# Side-chain swaps in a minibinder for saccharopine dehydrogenase

The target is saccharopine dehydrogenase from the Terrabacteria group.

Target sequence: MKITVLGGAGDMGSRAVRDLAKSEEVTELVIADINIAAAKKLADALGEKVKAVYIDANRPETLISAMQGKDVVASAMGPFYKFEKVAVEAAIASNVHYVSICDDYDAAESILTLDEKAKNANLSILTGLGWTPGISNILARKGADELDEVEEINIYWAGSASDATGLAVTLHTIHIFTGKVTSFIDGKKIEIPAGSGKEKVEFLEPLDFVDMYHLGHPEPVTLPLYLEGVKTVTLKGGLKESYLNKLAIVISRLGLTNTPSKKQFVGNVIKTVLPILEKIQKPAVPLSGIRVDVKGYLNGKRQHLVYQAVDHMSNLTGVPLAIGAMMMARGEITRKGVFAPEAAVNPDRFIKELAERNIKVVQTKGVS

Starting binder sequence: MKESDYNYQEMLFSYDDGVEIVRLRRWPKGSEYTDKDAPGTTFQYFNLNDPEEKAAFEKAHERYKKYQQ

A model of the two together, with the target as the first chain:
């Protein structure tokens, strides 16, 4: 199989590249990145079947050139709100299957309008196969398939600033705590204030208890499309560093990030104080987690299934992308059109592939 | 402290390869479940696929339930 990875020199993309490079089934692997020097360095370290090419997402002809003659394109090329749609359009134009780690629900909704175009081209376009979205969607499908009726799905993710760059995660956290987010409650899409609904949730060790808040991701929008009968789908997230969550909430609720000029002012303040905060705060464990609660009925009895995983953010994000590309190239993902993971990825097959890479999915149940 | 001075929780961890682990958590009555570092808090893990560990878990379960009634 021949695979191109867009953004393959980045943190998440390079993790996918390293996984794909280990497979003897992959006969050609292209690292496509705007940072050609980093892409070449990585390709040289991985062997003769790995090549590097320059791309620029603002020049779609470079994307099409990198995609020609490939079986699957895997994309870690962000920001996805800018580039997901152009990458999908290039994949359709190049007659190649596509999988991405897109985590922007607006971008995911935008490319759903290309469903008929992808179907007519006999192509599979899978958006959002990373940590969340990705593993979360598949665990939700797994739990739903074990029940007669699925009533509610609650998705929780926990990150750590020490598992990524501190400033970048802080600014991202401020952004996702701003405004309103879409959720799915009692059979309806509703808008909820971002950063509301505080809930302390137990993750696997060593994350343990983390404060969770309503935040914006695609799962509450996509899961109701594919899981018939579900009434409620919520998503909450947060950082293990509770002071960063509190900071983001205070900034958002004071209206300090609701205009471009206010965002600039806050950014300047954060540049000044962030080094001080980092010196006086204890660093969190550099791990990330996912927890998916699936609630419903089996044989007339109330069921509450809980699935979890813990690993480095790059493993939770990059490995799913590599697995999705491999499964798609093997013909294990046969759905045509544009879709989310819960629509077409076999949960047990995917979880087995995760386990082979030492990402362990654990089902937890209180039996007191 | 006596066993009757504690709360107990069993949590089952089921892995894809068929491994099943039970965690028996014990913590003092009056402390928060979320405070895993409270003095007297303990965690015991039992592999239910191992007959000796399964028997040890069942024995522990019978012992503490005796004092929770």
């Amino acid at each position: 199989m021949k695979i191109t990875v867009l953004g393959g020199a980045g943190d998440m993309g390079s993790r996918a590249v390293r996984d794909l490079a280990k497979s003897e089934e992959v006969t050609e692997l292209v690292i496509a990145d705007i940072n050609i020097a980093a892409a070449k360095k990585l390709a040289d370290a991985l062997g003769e079947k790995v090549k590097a090419v320059y791309i620029d997402a603002n020049r779609p002809e470079t994307l099409i050139s990198a995609m020609q003659g490939k079986d699957v394109v895997a994309s870690a090329m962000g920001p996805f709100y800018k580039f997901e749609k152009v990458a999908v359009e290039a994949a359709i134009a190049s007659n190649v299957h596509y999988v991405s780690i897109c985590d922007d629900y607006d971008a995911a909704e935008s490319i759903l309008t290309l469903d008929e175009k992808a179907k007519n081209a006999n192509l599979s376009i899978l958006t959002g196969l990373g940590w969340t979205p990705g593993i979360s969607n598949i665990l939700a499908r797994k739990g739903a398939d074990e029940l007669d009726e699925v009533e509610e799905i609650n998705i929780y993710w926990a990150g750590s600033a020490s598992d990524a760059t501190g400033l970048a995660v802080t600014l991202h956290t401020i952004h996702i705590f701003t405004g309103k987010v879409t959720s799915f409650i009692d059979g309806k899409k509703i808008e909820i204030p971002a950063g509301s609904g505080k809930e302390k949730v137990e993750f696997l060790e060593p994350l343990d208890f983390v404060d969770m808040y309503h935040l914006g991701h695609p799962e509450p929008v996509t899961l109701p499309l594919y899981l018939e009968g579900v009434k409620t789908v919520t998503l909450k997230g947060g950082l293990k560093e509770s002071y960063l969550n509190k900071l983001a909430i205070v900034i958002s609720r004071l209206g300090l990030t609701n205009t471009p000029s206010k965002k600039q002012f806050v950014g300047n303040v954060i540049k000044t104080v962030l080094p001080i905060l980092e010196k006086i705060q204890k660093p969190a464990v550099p791990l990330s987690g996912i927890r998916v609660d699936v609630k419903g009925y089996l044989n007339g009895k109330r069921q509450h299934l809980v699935y979890q995983a813990v690993d480095h953010m790059s493993n939770l994000t990059g490995v799913p992308l590599a697995i999705g590309a491999m499964m798609m190239a093997r013909g294990e993902i046969t759905r045509k059109g544009v879709f989310a993971p819960e629509a077409a990825v076999n949960p047990d097959r995917f979880i087995k592939e995760l386990a082979e890479r030492n990402i362990k999915v654990v089902q937890t149940k209180g039996v007191s | 402290m006596k066993e009757s001075d504690y709360n107990y929780q069993e949590m089952l961890f089921s892995y894809d390869d068929g491994v099943e682990i039970v965690r028996l958590r014990r913590w003092p009555k009056g402390s928060e479940y979320t405070d895993k570092d409270a003095p007297g808090t303990t965690f015991q893990y039992f592999n239910l696929n191992d007959p000796e560990e399964k028997a040890a878990f069942e024995k522990a379960h019978e012992r503490y339930k005796k004092y929770q009634q």

All structures here, and all verdicts on binding, are computed rather than measured.

## 1. Tyr15 to Asn

Is swapping the binder's Tyr15 to Asn likely to hurt the interaction? Yes, it is predicted to hurt badly. Tyr15, on the binder's first strand, rests against the target's Val362, and with Asn the binder finds no reliable placement. A small polar side chain probably covers that valine poorly.

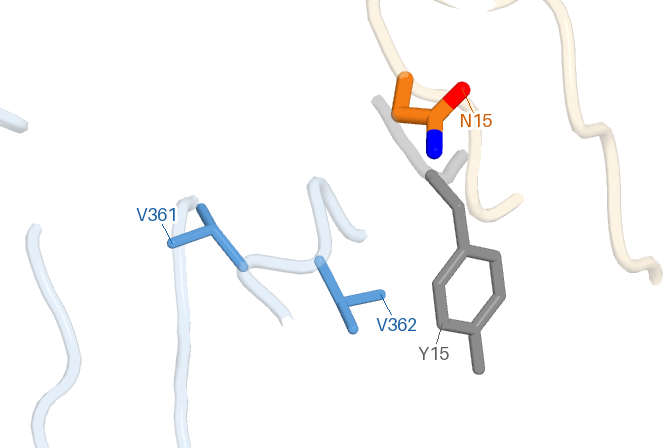
Tyr15 to Asn on the earlier pose near Val361 and Val362, with the old side chain gray, the new one orange and target residues blue. Only one of the repeated predictions is pictured each time, with dashes for its possible hydrogen bonds; some don't hold up in repeat predictions, and the text doesn't count them.

## 2. Ser14 to Thr and Arg23 to Tyr

In which direction do these swaps push binding? Sharply downward, by prediction. In the starting design, Ser14 makes a backbone hydrogen bond with the target's Gln363, and Arg23, on the second strand, forms a salt bridge with the target's Glu202. The variant has no convincing bound structure. Losing the charge pair may be responsible, but neither swap is tested alone.

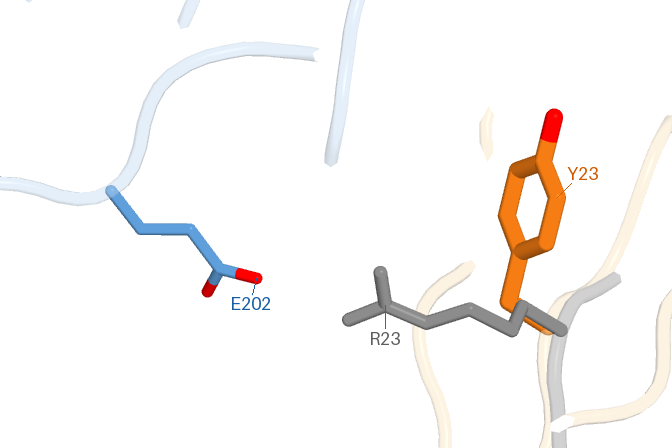
Arg23 to Tyr, overlaid on the earlier pose beside the target's Glu202.

## 3. Glu10 to Gln and Arg23 to Met

Can this variant out-bind the starting design? No, it is predicted to fall far short, and its placement is uncertain. Glu10 bonds to the target's Val367 through its backbone, as Gln could too, whereas Met cannot replace Arg23's salt bridge. Suspicion again falls on losing the arginine, and the starting design stays.

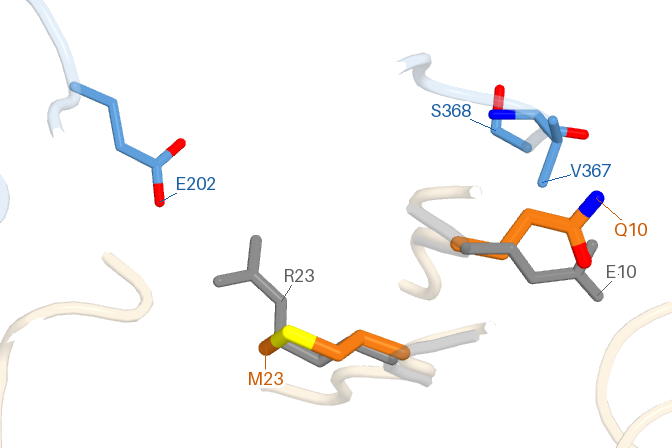
Glu10 to Gln and Arg23 to Met on the earlier pose, with the target's Glu202, Val367 and Ser368.

## 4. Tyr33 to Pro

If the binder carried Pro in place of Tyr33, would binding get stronger? Yes, it is predicted to, making this the best design so far. This loop residue keeps touching the target's Phe209 but gives up a hydrogen bond to the target's Glu202, which gains a salt bridge with the binder's Arg25. The target's Asp208 also trades contact with binder Lys36 for contact with Thr34. Removing the bulky ring may give Arg25 room.

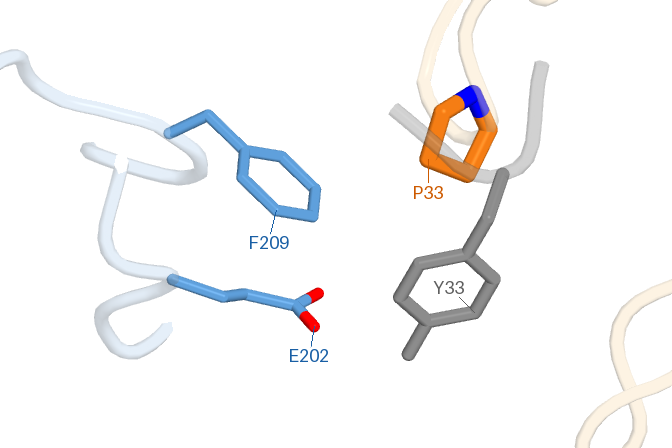
Tyr33 to Pro beside the target's Glu202 and Phe209.

## 5. Asp16 to Phe and Thr34 to Ser

How do these loop swaps look for binding? Promising: predicted binding improves, and both carry forward. Asp16 only grazes the target's Ile351 and Val361, while Phe nestles against both, plus the target's Lys142 and Tyr307. Ser34 keeps the contact with target Phe209 but leaves target Asp208, which regains its salt bridge to binder Lys36. Covering a largely nonpolar patch with a ring plausibly helps, though the two effects are not separated.

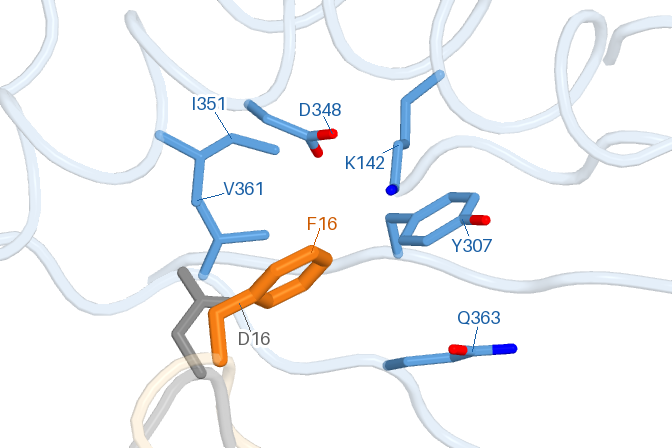
Asp16 to Phe among the target's Lys142, Tyr307, Ile351 and Val361.

## 6. Ser14 to Leu and Ser34 to Thr

What's the binding verdict on this pair? Indifferent: no real change is predicted, so neither is kept. Leu14 retains the backbone bond and leans on the target's Gln363 and Lys365. Thr34 touches the target's Asp208 again, and binder Lys36 loses its salt bridge. The gains and losses may cancel, or each may matter little.

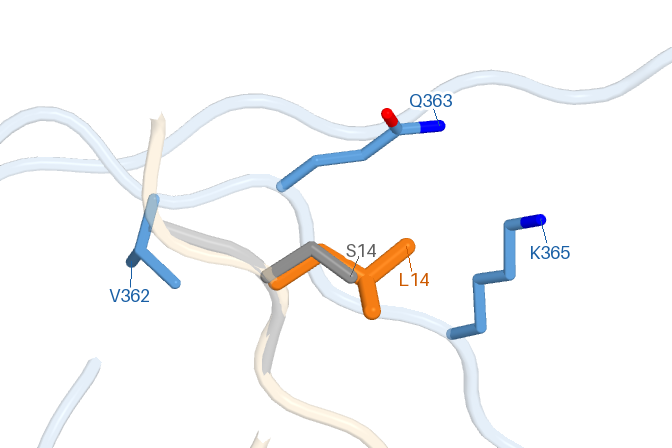
Ser14 to Leu beside the target's Val362, Gln363 and Lys365.

## 7. Glu10 to Ile and Arg25 to Asn

Are these swaps likely to hurt the interaction? Yes, predicted binding weakens, and they are dropped. Ile10 preserves Glu10's backbone bond and packing with the target's Val367, but Asn25 has no lasting contact where Arg paired with the target's Glu202. That missing salt bridge is the likelier cause, even though binder Lys36 gains one with the target's Glu205.

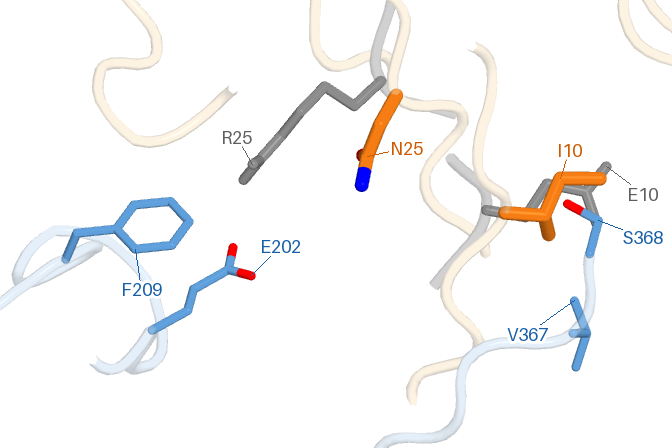
Glu10 to Ile and Arg25 to Asn, with the target's Glu202, Phe209, Val367 and Ser368.

## 8. Phe13 to Ser and Ser14 to Asp

Which way does this pair move binding? Far downward in the prediction, with no dependable bound arrangement. In the best design so far, Phe13 lies against the target's Leu204, Val362 and Thr364, while Ser14 pairs with the target's backbone. Serine probably leaves Phe13's patch uncovered, and Asp, a poor strand former, may disturb the pairing.

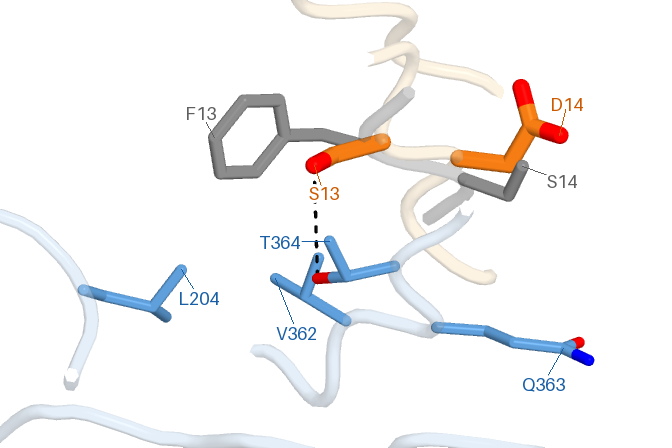
Phe13 to Ser and Ser14 to Asp, with the target's Leu204, Val362, Gln363 and Thr364.

## 9. Leu12 to Tyr and Phe43 to Lys

Can this variant out-bind the best design so far? Yes, it is predicted to, and both swaps carry forward. Tyr12 keeps Leu's backbone bond to the target's Lys365. On the third strand, Phe43 hardly reaches the target's Glu205, whereas Lys forms a salt bridge with it. Binder Met11 and Tyr45 also gain packing against target Gly366 and Glu205, respectively. The new charge pair is a plausible explanation, though Tyr12 may contribute.

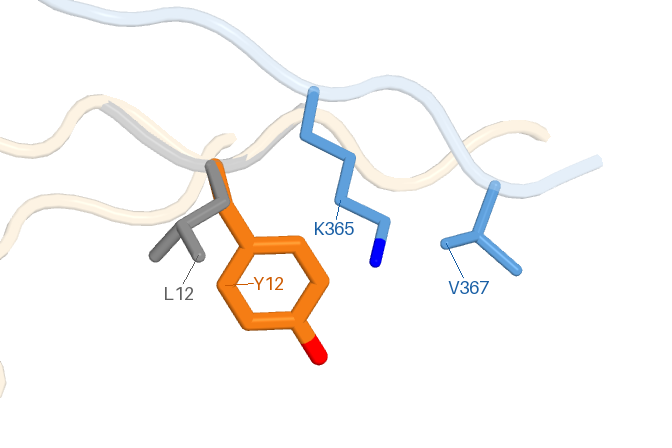
Leu12 to Tyr beside the target's Lys365 and Val367.

## 10. Pro33 to Ala

If the binder carried Ala in place of Pro33, would it hold more tightly? No, modelled binding stays about the same, and Pro remains. Both touch the target's Phe209, which binder Arg25 now also reaches. This suggests that the earlier gain owes more to removing Tyr than to proline's rigidity.

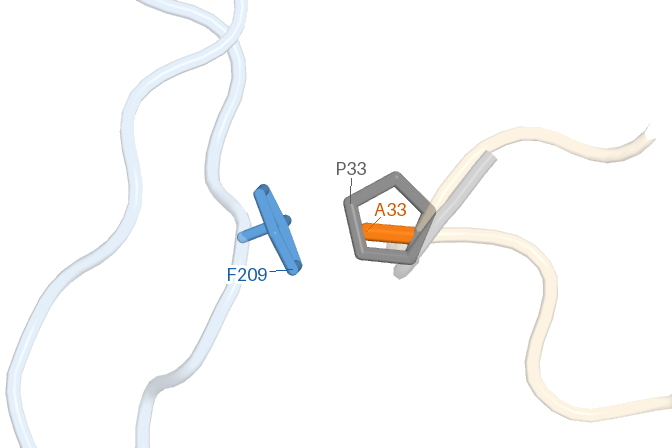
Pro33 to Ala beside the target's Phe209.

## 11. Tyr12 to Glu

How does Tyr12 to Glu look for binding? Very poor: predicted binding deteriorates greatly, and no trustworthy complex emerges. Tyr12's bond to the target's Lys365 uses only backbone atoms, so that contact does not explain the result. Perhaps a negative charge is unwelcome near the target's Glu202 and Leu204.

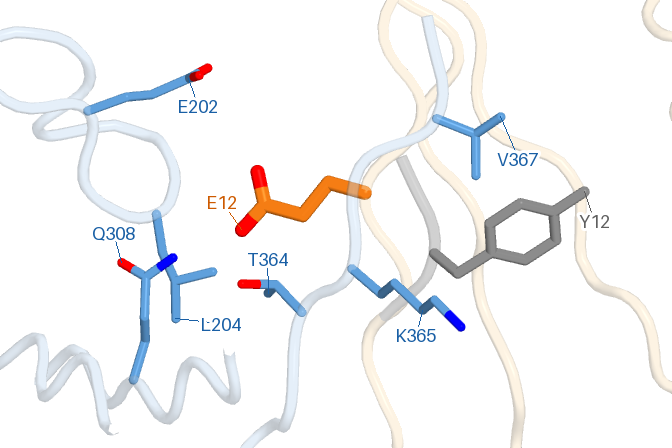
Tyr12 to Glu on the earlier pose, with the target's Glu202, Leu204, Lys365 and Val367.

## 12. Tyr12 to Trp

What's the verdict on Tyr12 to Trp? Indifferent: computed binding is about the same, so Tyr stays. Trp makes the same backbone bond with the target's Lys365 and adds no contact. The position appears to accept various large, uncharged side chains.

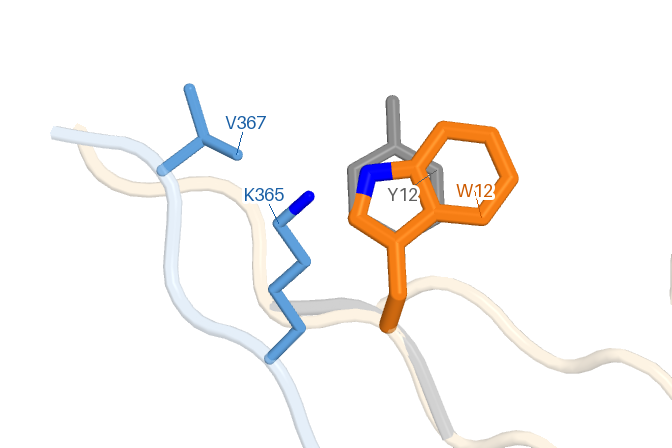
Tyr12 to Trp beside the target's Lys365 and Val367.

## 13. Gln9 to Asp

Is Gln9 to Asp likely to hurt the interaction? No, it is predicted to change little, and Gln is retained. This first-strand residue goes from resting on the target's Ser368 to brushing its Val367, while binder Lys43 replaces Lys36 as partner to the target's Asp208. Gln9's contact seems dispensable.

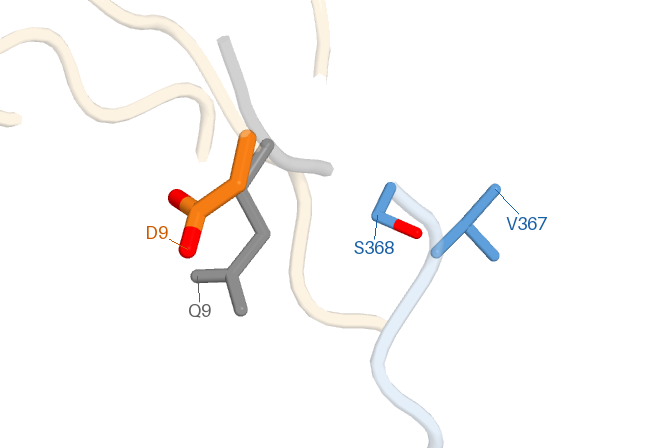
Gln9 to Asp near the target's Val367 and Ser368.

## 14. Tyr12 to Glu and Phe13 to Tyr

In which direction do these swaps push binding? Steeply downward, according to the prediction. Position 12 loses its backbone bond to target Lys365, position 13 leaves target Leu204, Val362 and Thr364, and binder Met11 loses its packing too. A new salt bridge from binder Lys43 to target Asp208 does not compensate. Glu12 alone is already very damaging, so Tyr13's own effect is unknown.

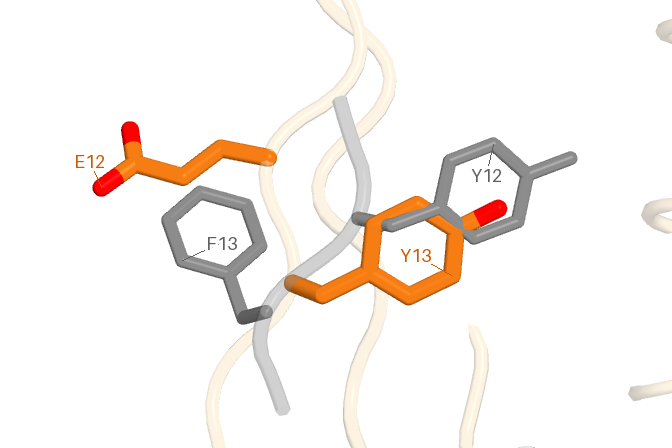
Tyr12 to Glu and Phe13 to Tyr, with the old binder laid onto the new pose and no target residue near enough to draw.

## Which design comes out best?

Variant 9 does, with predicted binding far better than the start. It carries Leu12 to Tyr, Asp16 to Phe, Tyr33 to Pro, Thr34 to Ser and Phe43 to Lys.

Final binder sequence: MKESDYNYQEMYFSYFDGVEIVRLRRWPKGSEPSDKDAPGTTKQYFNLNDPEEKAAFEKAHERYKKYQQ

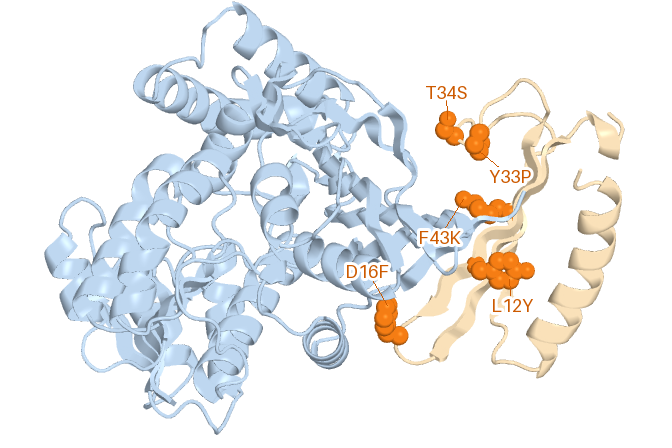
The final complex, with the target pale blue, the binder pale orange and side chains that differ from the start as orange spheres.

## What does this target want from a binder?

The predictions favor a binder strand whose positions 10, 12 and 14 pair with the backbone of the target's Val367, Lys365 and Gln363. They favor aromatic side chains at binder positions 13, 15 and 16, covering nonpolar surface around the target's Leu204, Val362 and Ile351, and a large, uncharged residue at 12.

They also favor positive charges facing the target's acidic stretch: binder Arg23 and Arg25 toward Glu202, Lys43 toward Glu205 and, less critically, Lys36 toward Asp208. A compact Pro or Ala at binder position 33 suits the target's Phe209.

The clearest things to avoid in the binder are Glu at 12 and Asn at 15. Replacing either arginine or shrinking Phe13 also looks costly, though that evidence comes only from paired swaps.